# Substitution analysis of a minibinder against a DUF3305 domain-containing protein

Target, a DUF3305 domain-containing protein from Pseudomonadota: MQAGSTKHNEGWGDDAVLPAAVIIAQAASGRAEANGVVVGKRFATERRQSTCIRSAEEGSLYMWSGYHLQLRKAQAEAYYLNIRGDSPSVFVVGRNGADGFVPERLTVSLDEAQNLDATELRDAGETVMRVAMPAEVYRWVEGFVLKHYEPRRKGGKGRGKKRSKALYDAEVGDQADTGGQT

Starting binder, 71 residues: MKEKIEELRNKVFKDDSWAKYVIYALEYYDATGDLEMFLEFMESVKYLYAVNGKEEEFYKLYDAAIKIINQ

The target site combines a largely hydrophobic surface (I23, V38, F43, I53, L61, M63) with the charged residues R42, R54 and E136. The binder engages it mainly through helices 2 and 3. All structures and binding changes described here are computed, not measured in the laboratory. Each mutant is built on, and compared with, the running best, initially the starting binder.

## 1. Y24F/M37L

Binder Y24, on helix 2, rests against target I23, I53 and L61, while M37, on helix 3, contacts target R42, F43 and M63. With Y24F/M37L, the binder is predicted to bind far less strongly. No reliable pose emerges, so new contacts cannot be assigned. Both substitutions preserve hydrophobicity, suggesting that the tyrosine hydroxyl or the exact side-chain shape matters.

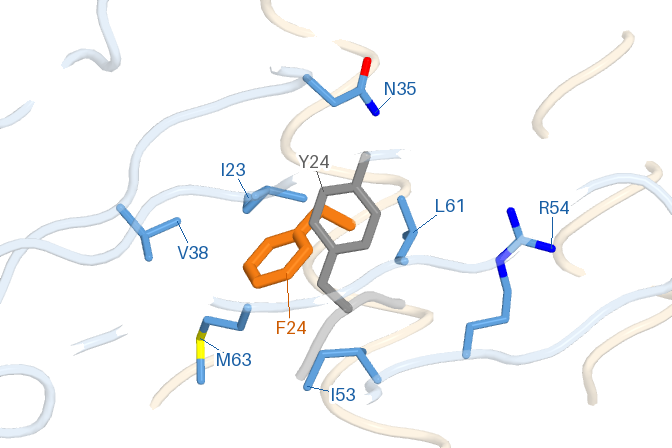
Y24F near target I23, I53 and L61, with the old side chain in gray, the new one in orange and target residues in blue. Each close-up shows one of several predicted models, with close polar atoms joined by dashes; some don't hold up in repeat predictions, and the text doesn't count them.

## 2. Y28F/E40D/V45I

Binder Y28 lies against target T51, I53 and M63. Binder E40 contacts target G40, R42 and F43 and hydrogen-bonds to the backbone of K41 and R42; V45 has no persistent partner. The predicted outcome of Y28F/E40D/V45I is a greatly destabilized complex. The pose shifts, with F28 keeping the tyrosine's partners, I45 remaining unengaged and D40 touching only R42. Aspartate may be too short to reach the backbone, although its effect is not isolated.

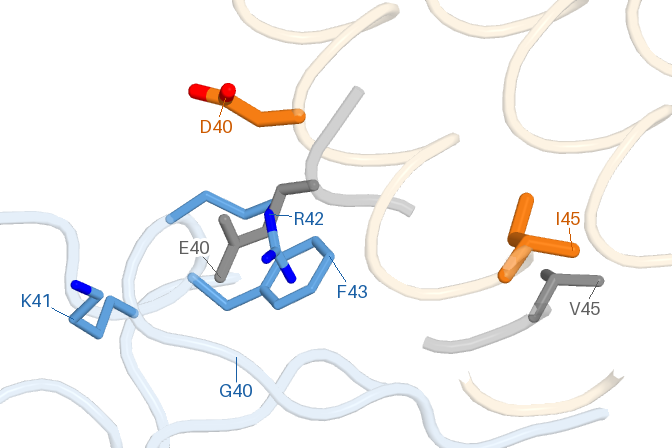
E40D and V45I, shown with target G40, K41, R42 and F43.

## 3. E27S/S44K/Y47K

Binder E27 contacts target I53 and forms a salt bridge with R54. Binder S44 hydrogen-bonds to target E136 and the V39 backbone, and Y47 lies along target A135, E136 and R139. In this model, E27S/S44K/Y47K appears to leave the binder much worse at binding. S27 retains only I53, K47 disengages, and binder E40 loses part of its hold as the pose moves. New salt bridges, including one from K44 to target E136, apparently cannot compensate.

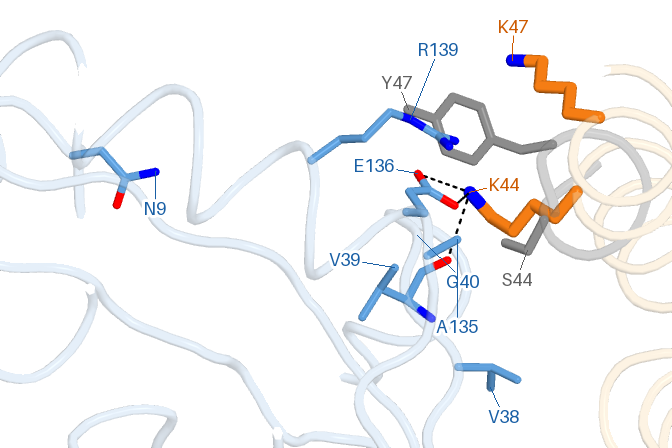
S44K and Y47K, shown with target V39, A135, E136 and R139.

## 4. A31V/L48D

Binder A31, on helix 2, grazes target T51 and C52, and L48, on helix 3, rests against target P134 and A135. With A31V/L48D, predicted affinity increases, and this mutant becomes the running best. V31 extends lightly to target I53, while D48 hydrogen-bonds to the A135 backbone. Binder V51 replaces Y47 against A135. Better filling at position 31 and a polar anchor at 48 could each contribute.

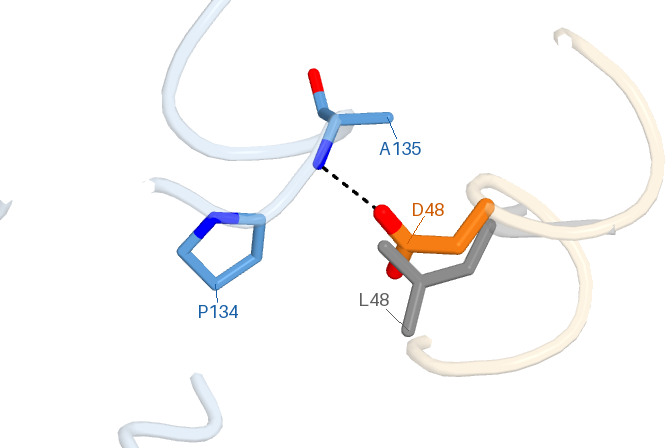
L48D beside target P134 and A135, with the old binder laid onto the new pose.

## 5. E27Y/S44Q

In the running best, binder E27 contacts target I53 and pairs with R54, and S44 hydrogen-bonds to target E136. With E27Y/S44Q, the binder is expected to bind about as strongly, and neither substitution is retained. Y27 hydrogen-bonds to R54 and adds contact with target L61. Q44 leaves E136 for the target backbone at V37 and V39, also touching V38 and P134. The new interactions may simply balance those surrendered.

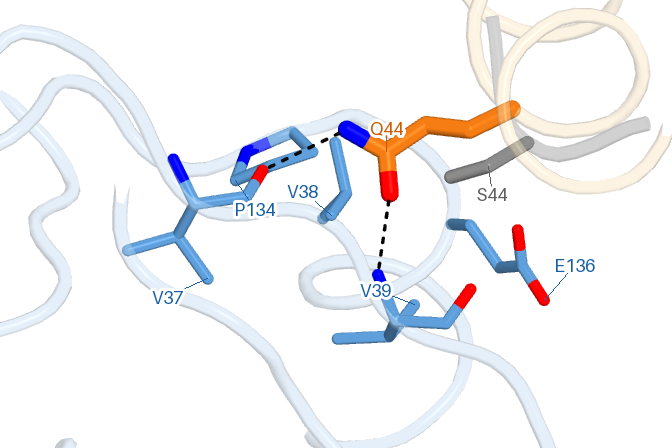
S44Q among target V37, V38, V39, P134 and E136.

## 6. E36D/S44Q

Binder E36, on helix 3, forms a salt bridge with target R42, and S44 bonds to target E136. The computed outcome of E36D/S44Q is a complex of essentially unchanged stability, so the running best stands. D36 preserves the bridge, and Q44 again reaches the V37 and V39 backbone. The shorter acid seems adequate here, and the glutamine's added contacts bring no evident net benefit.

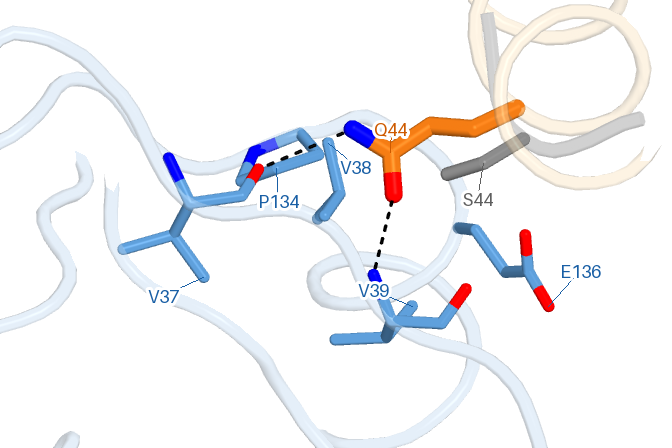
S44Q, shown with target V37, V39, P134 and E136.

## 7. E36D/M37V

Binder E36 pairs with target R42, and its neighbor M37 spans target R42, F43 and M63. In this model, E36D/M37V appears to leave the binder no better or worse at binding, and it is not adopted. D36 touches R42 without a salt bridge, and V37 contacts only F43. Neither the bridge nor the full reach of methionine seems essential. This casts suspicion on Y24F in mutant 1, although leucine and valine need not behave alike.

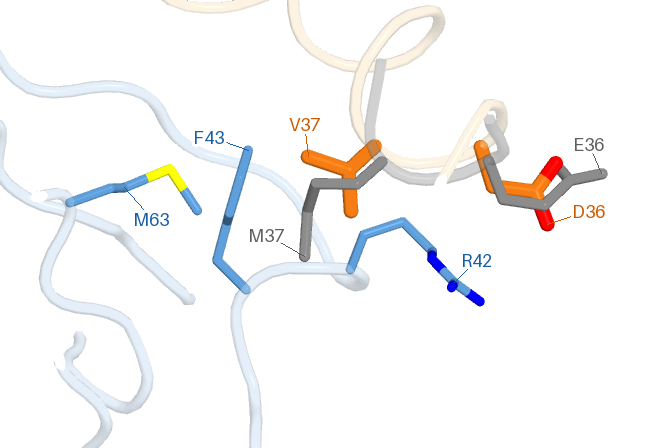
M37V and E36D beside target R42, F43 and M63.

## 8. E27Y/E36D

Binder E27 and E36 form salt bridges with target R54 and R42, respectively. With E27Y/E36D, affinity will probably stay about level, and the running best is unchanged. D36 keeps its bridge, while Y27 lies against target I53, R54 and L61 and hydrogen-bonds to R54. As in mutant 5, binder E6 picks up a salt bridge with R54, which may help make a neutral residue acceptable at position 27.

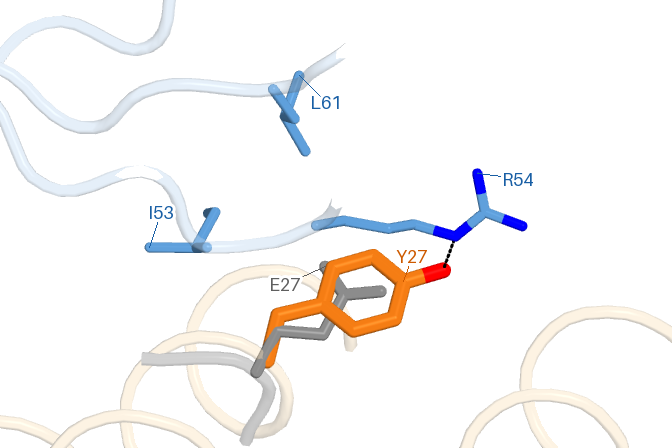
E27Y beside target I53, R54 and L61.

## 9. K20H/Y21V/E27D

On helix 2, binder K20 and Y21 hydrogen-bond to the target backbone at N35 and V37, respectively; Y21 also touches G36, and E27 engages I53 and R54. With K20H/Y21V/E27D, the binder is predicted to bind more strongly, and all three substitutions join the running best. H20 has no lasting contact, V21 only brushes target V38, and D27 keeps the salt bridge. These contacts alone do not explain the gain. The helices may seat better, since binder Y24, V31 and F41 now rest against target N35, I53 and I23, respectively.

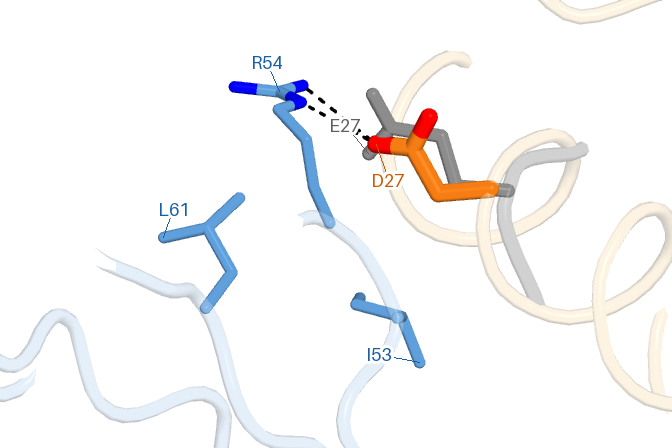
E27D beside target I53, R54 and L61.

## 10. R9L/F41Y/Y47F

Binder R9, on helix 1, lies against target R54 despite their like charges. Binder F41, on helix 3, contacts target I23, V38, F43 and M63, and Y47 touches target E136. The predicted outcome of R9L/F41Y/Y47F is severe destabilization of the complex. The model finds no dependable pose. A hydroxyl at position 41 could be crowded or lack a partner in these hydrophobic surroundings, though the other substitutions may contribute.

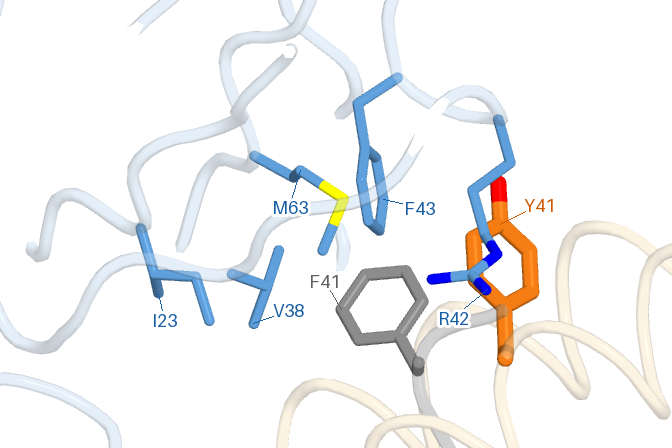
F41Y among target I23, V38, F43 and M63.

## 11. E40D/F41N

Binder E40 bonds to the target backbone at K41 and R42, while binder F41 occupies the adjacent hydrophobic patch. In this model, E40D/F41N appears to leave the binder far worse at binding. Its placement on the target is uncertain. Shortening the acid and exchanging the ring for a small polar amide plausibly removes two neighboring anchors at once.

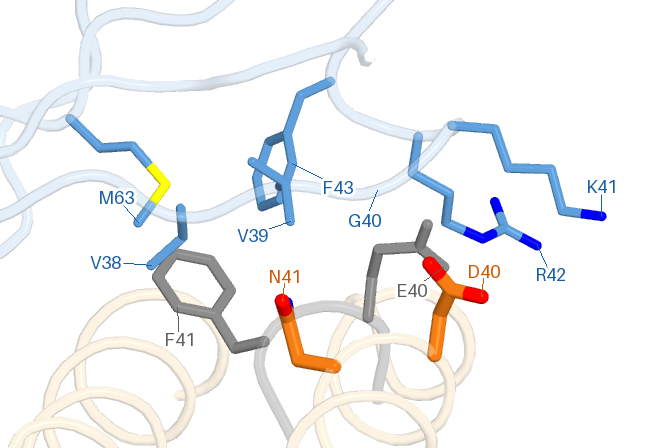
E40D and F41N, shown with target V38, K41, R42, F43 and M63.

## 12. R9K/V31A

Binder R9 lies against target R54, and V31 against target I53. With R9K/V31A, affinity will probably decrease. K9 keeps a positive charge near R54 but loses the packing, and A31 only skims target C52 and I53. The result is consistent with valine contributing in mutant 4, although the two lost contacts cannot be weighed separately.

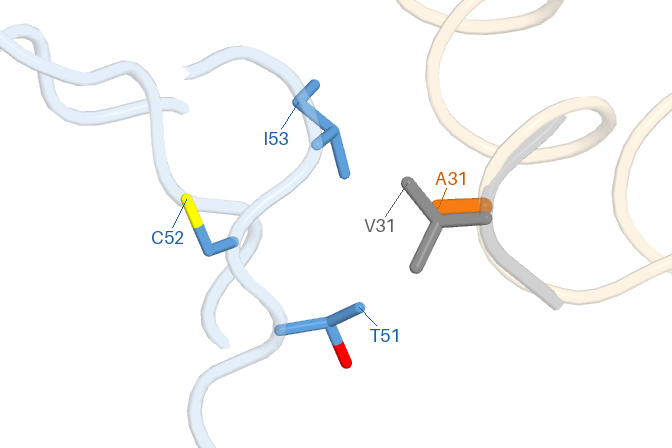
V31A beside target T51, C52 and I53.

## 13. F41A/Y47H

Binder F41 contacts target I23, V38, F43 and M63, and Y47 rests on target E136. With F41A/Y47H, the binder is expected to bind far less strongly. H47 maintains contact with E136, but A41 makes only glancing contact with V38 and F43. Binder M37 also loses target M63, and E40 loses its bond to the R42 backbone. The space vacated by the phenyl ring is the likelier cause.

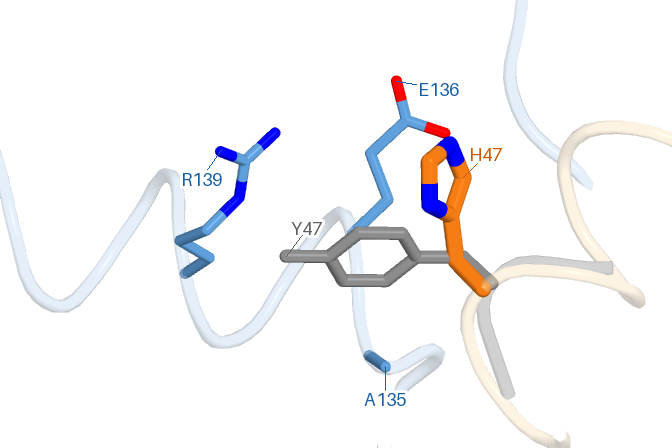
Y47H near target A135, E136 and R139.

## 14. R9Q/V31Y

Binder R9 sits close to the like-charged target R54, and V31 fits against target I53. The computed outcome of R9Q/V31Y is a much less stable complex. Q9 hydrogen-bonds to R54, which looks favorable, but Y31 loses I53 and merely brushes target C52. Binder M37 also parts from target M63. Tyrosine may be too bulky for the space that valine fills.

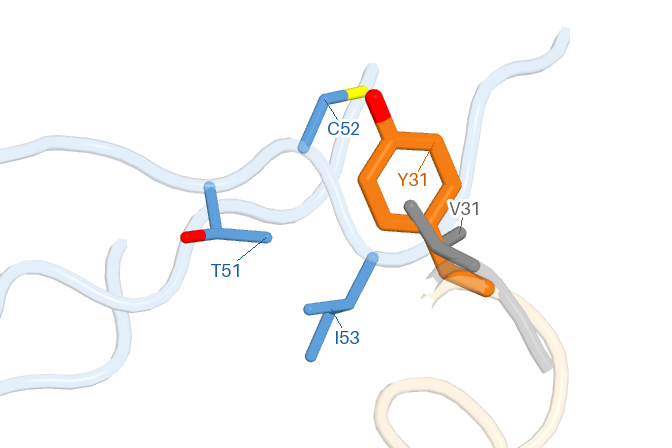
V31Y beside target T51, C52 and I53.

## 15. E36R/E43L

Binder E36 forms a salt bridge with target R42, and binder E43 lightly touches target E136. In this model, E36R/E43L appears to leave the binder worse at binding. R36 lies against R42, and L43 makes no sustained contact. Because mutant 7 tolerates loss of the bridge, repulsion between the arginines is a more plausible explanation than the missing bridge alone.

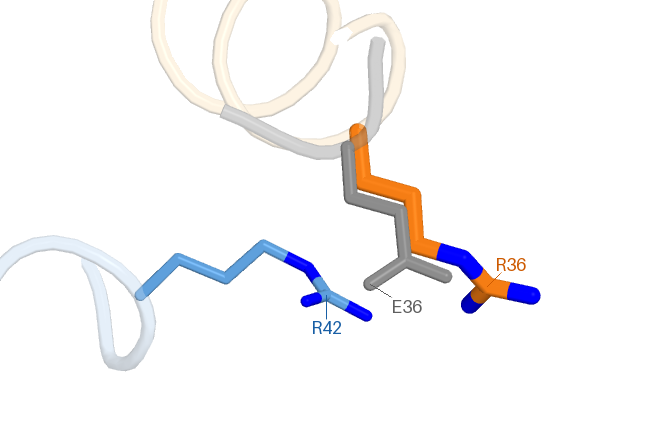
E36R beside target R42.

## 16. D27R/F41Q

Binder D27 touches target I53 and pairs with R54, while F41 sits in the target's hydrophobic patch. With D27R/F41Q, affinity will probably fall sharply. No convincing pose is obtained. Arginine would bring a positive charge toward R54, and glutamine would put a polar group among nonpolar side chains; either could account for the loss.

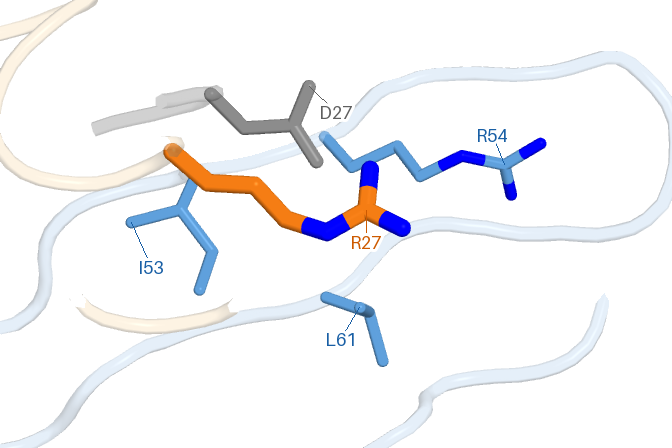
D27R near target I53, R54 and L61.

## 17. V31A/E40I

Binder V31 contacts target I53, and E40 hydrogen-bonds to the target backbone at K41 and R42. With V31A/E40I, the binder is predicted to bind far less strongly. The model cannot place it with confidence. The loss exceeds that of mutant 12, which also carries V31A, implicating E40I: an isoleucine side chain cannot form the backbone hydrogen bonds.

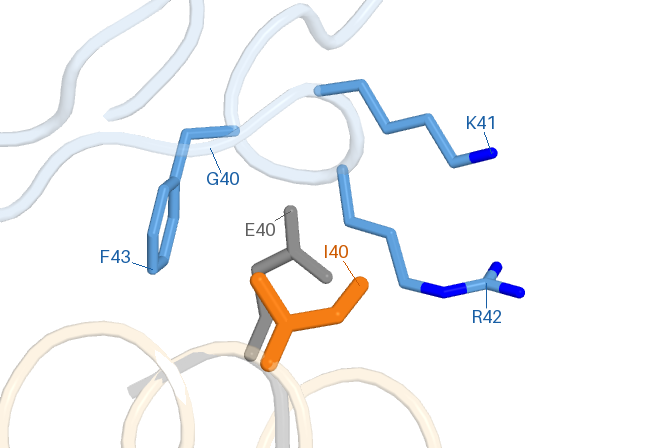
E40I near target G40, K41, R42 and F43, with the mutant laid onto the earlier design's pose.

## Overall best design and target preferences

The overall best is mutant 9, which carries K20H/Y21V/E27D/A31V/L48D. It is predicted to bind far better than the starting binder, with a confidently modelled interface.

Final sequence: MKEKIEELRNKVFKDDSWAHVVIYALDYYDVTGDLEMFLEFMESVKYDYAVNGKEEEFYKLYDAAIKIINQ

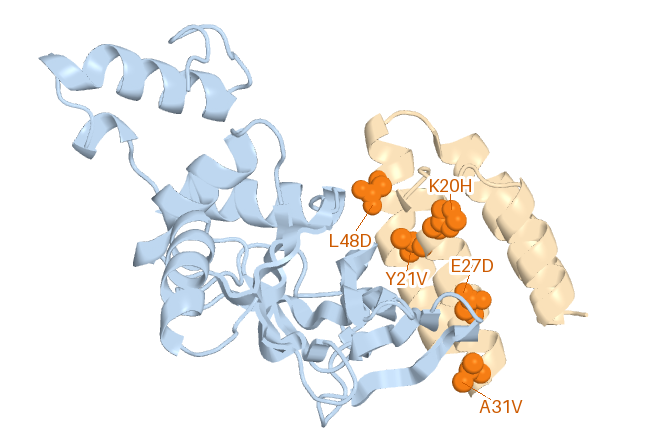
The whole final complex, with the target in pale blue, the binder in pale orange and side chains that differ from the start as orange spheres.

The predictions favor two anchors on binder helix 3: a phenylalanine at 41 against target I23, V38, F43 and M63, and a glutamate at 40 long enough to reach the target K41 and R42 backbone. Every mutant altering either fares far worse, though each also carries other substitutions. On helix 2, the favored design keeps Y24 against target I23, N35 and L61, with a hydrogen bond to N35, and Y28 against T51, I53 and M63. A compact hydrophobic residue at 31, valine rather than alanine or tyrosine, appears to suit target I53.

Around these positions, the predictions favor an acid at binder 27, or tolerate a tyrosine, to engage target R54. They accept either acid at 36 opposite target R42, and aspartate at 48 can bond to the target A135 backbone. Binder position 37 accommodates methionine or valine, and 44 serine or glutamine. R9 and Y47 are prudent to keep, although their roles remain unresolved. The changes to avoid are new positive charges at 27 or 36, a shorter or nonpolar side chain at 40, and a small or polar one at 41.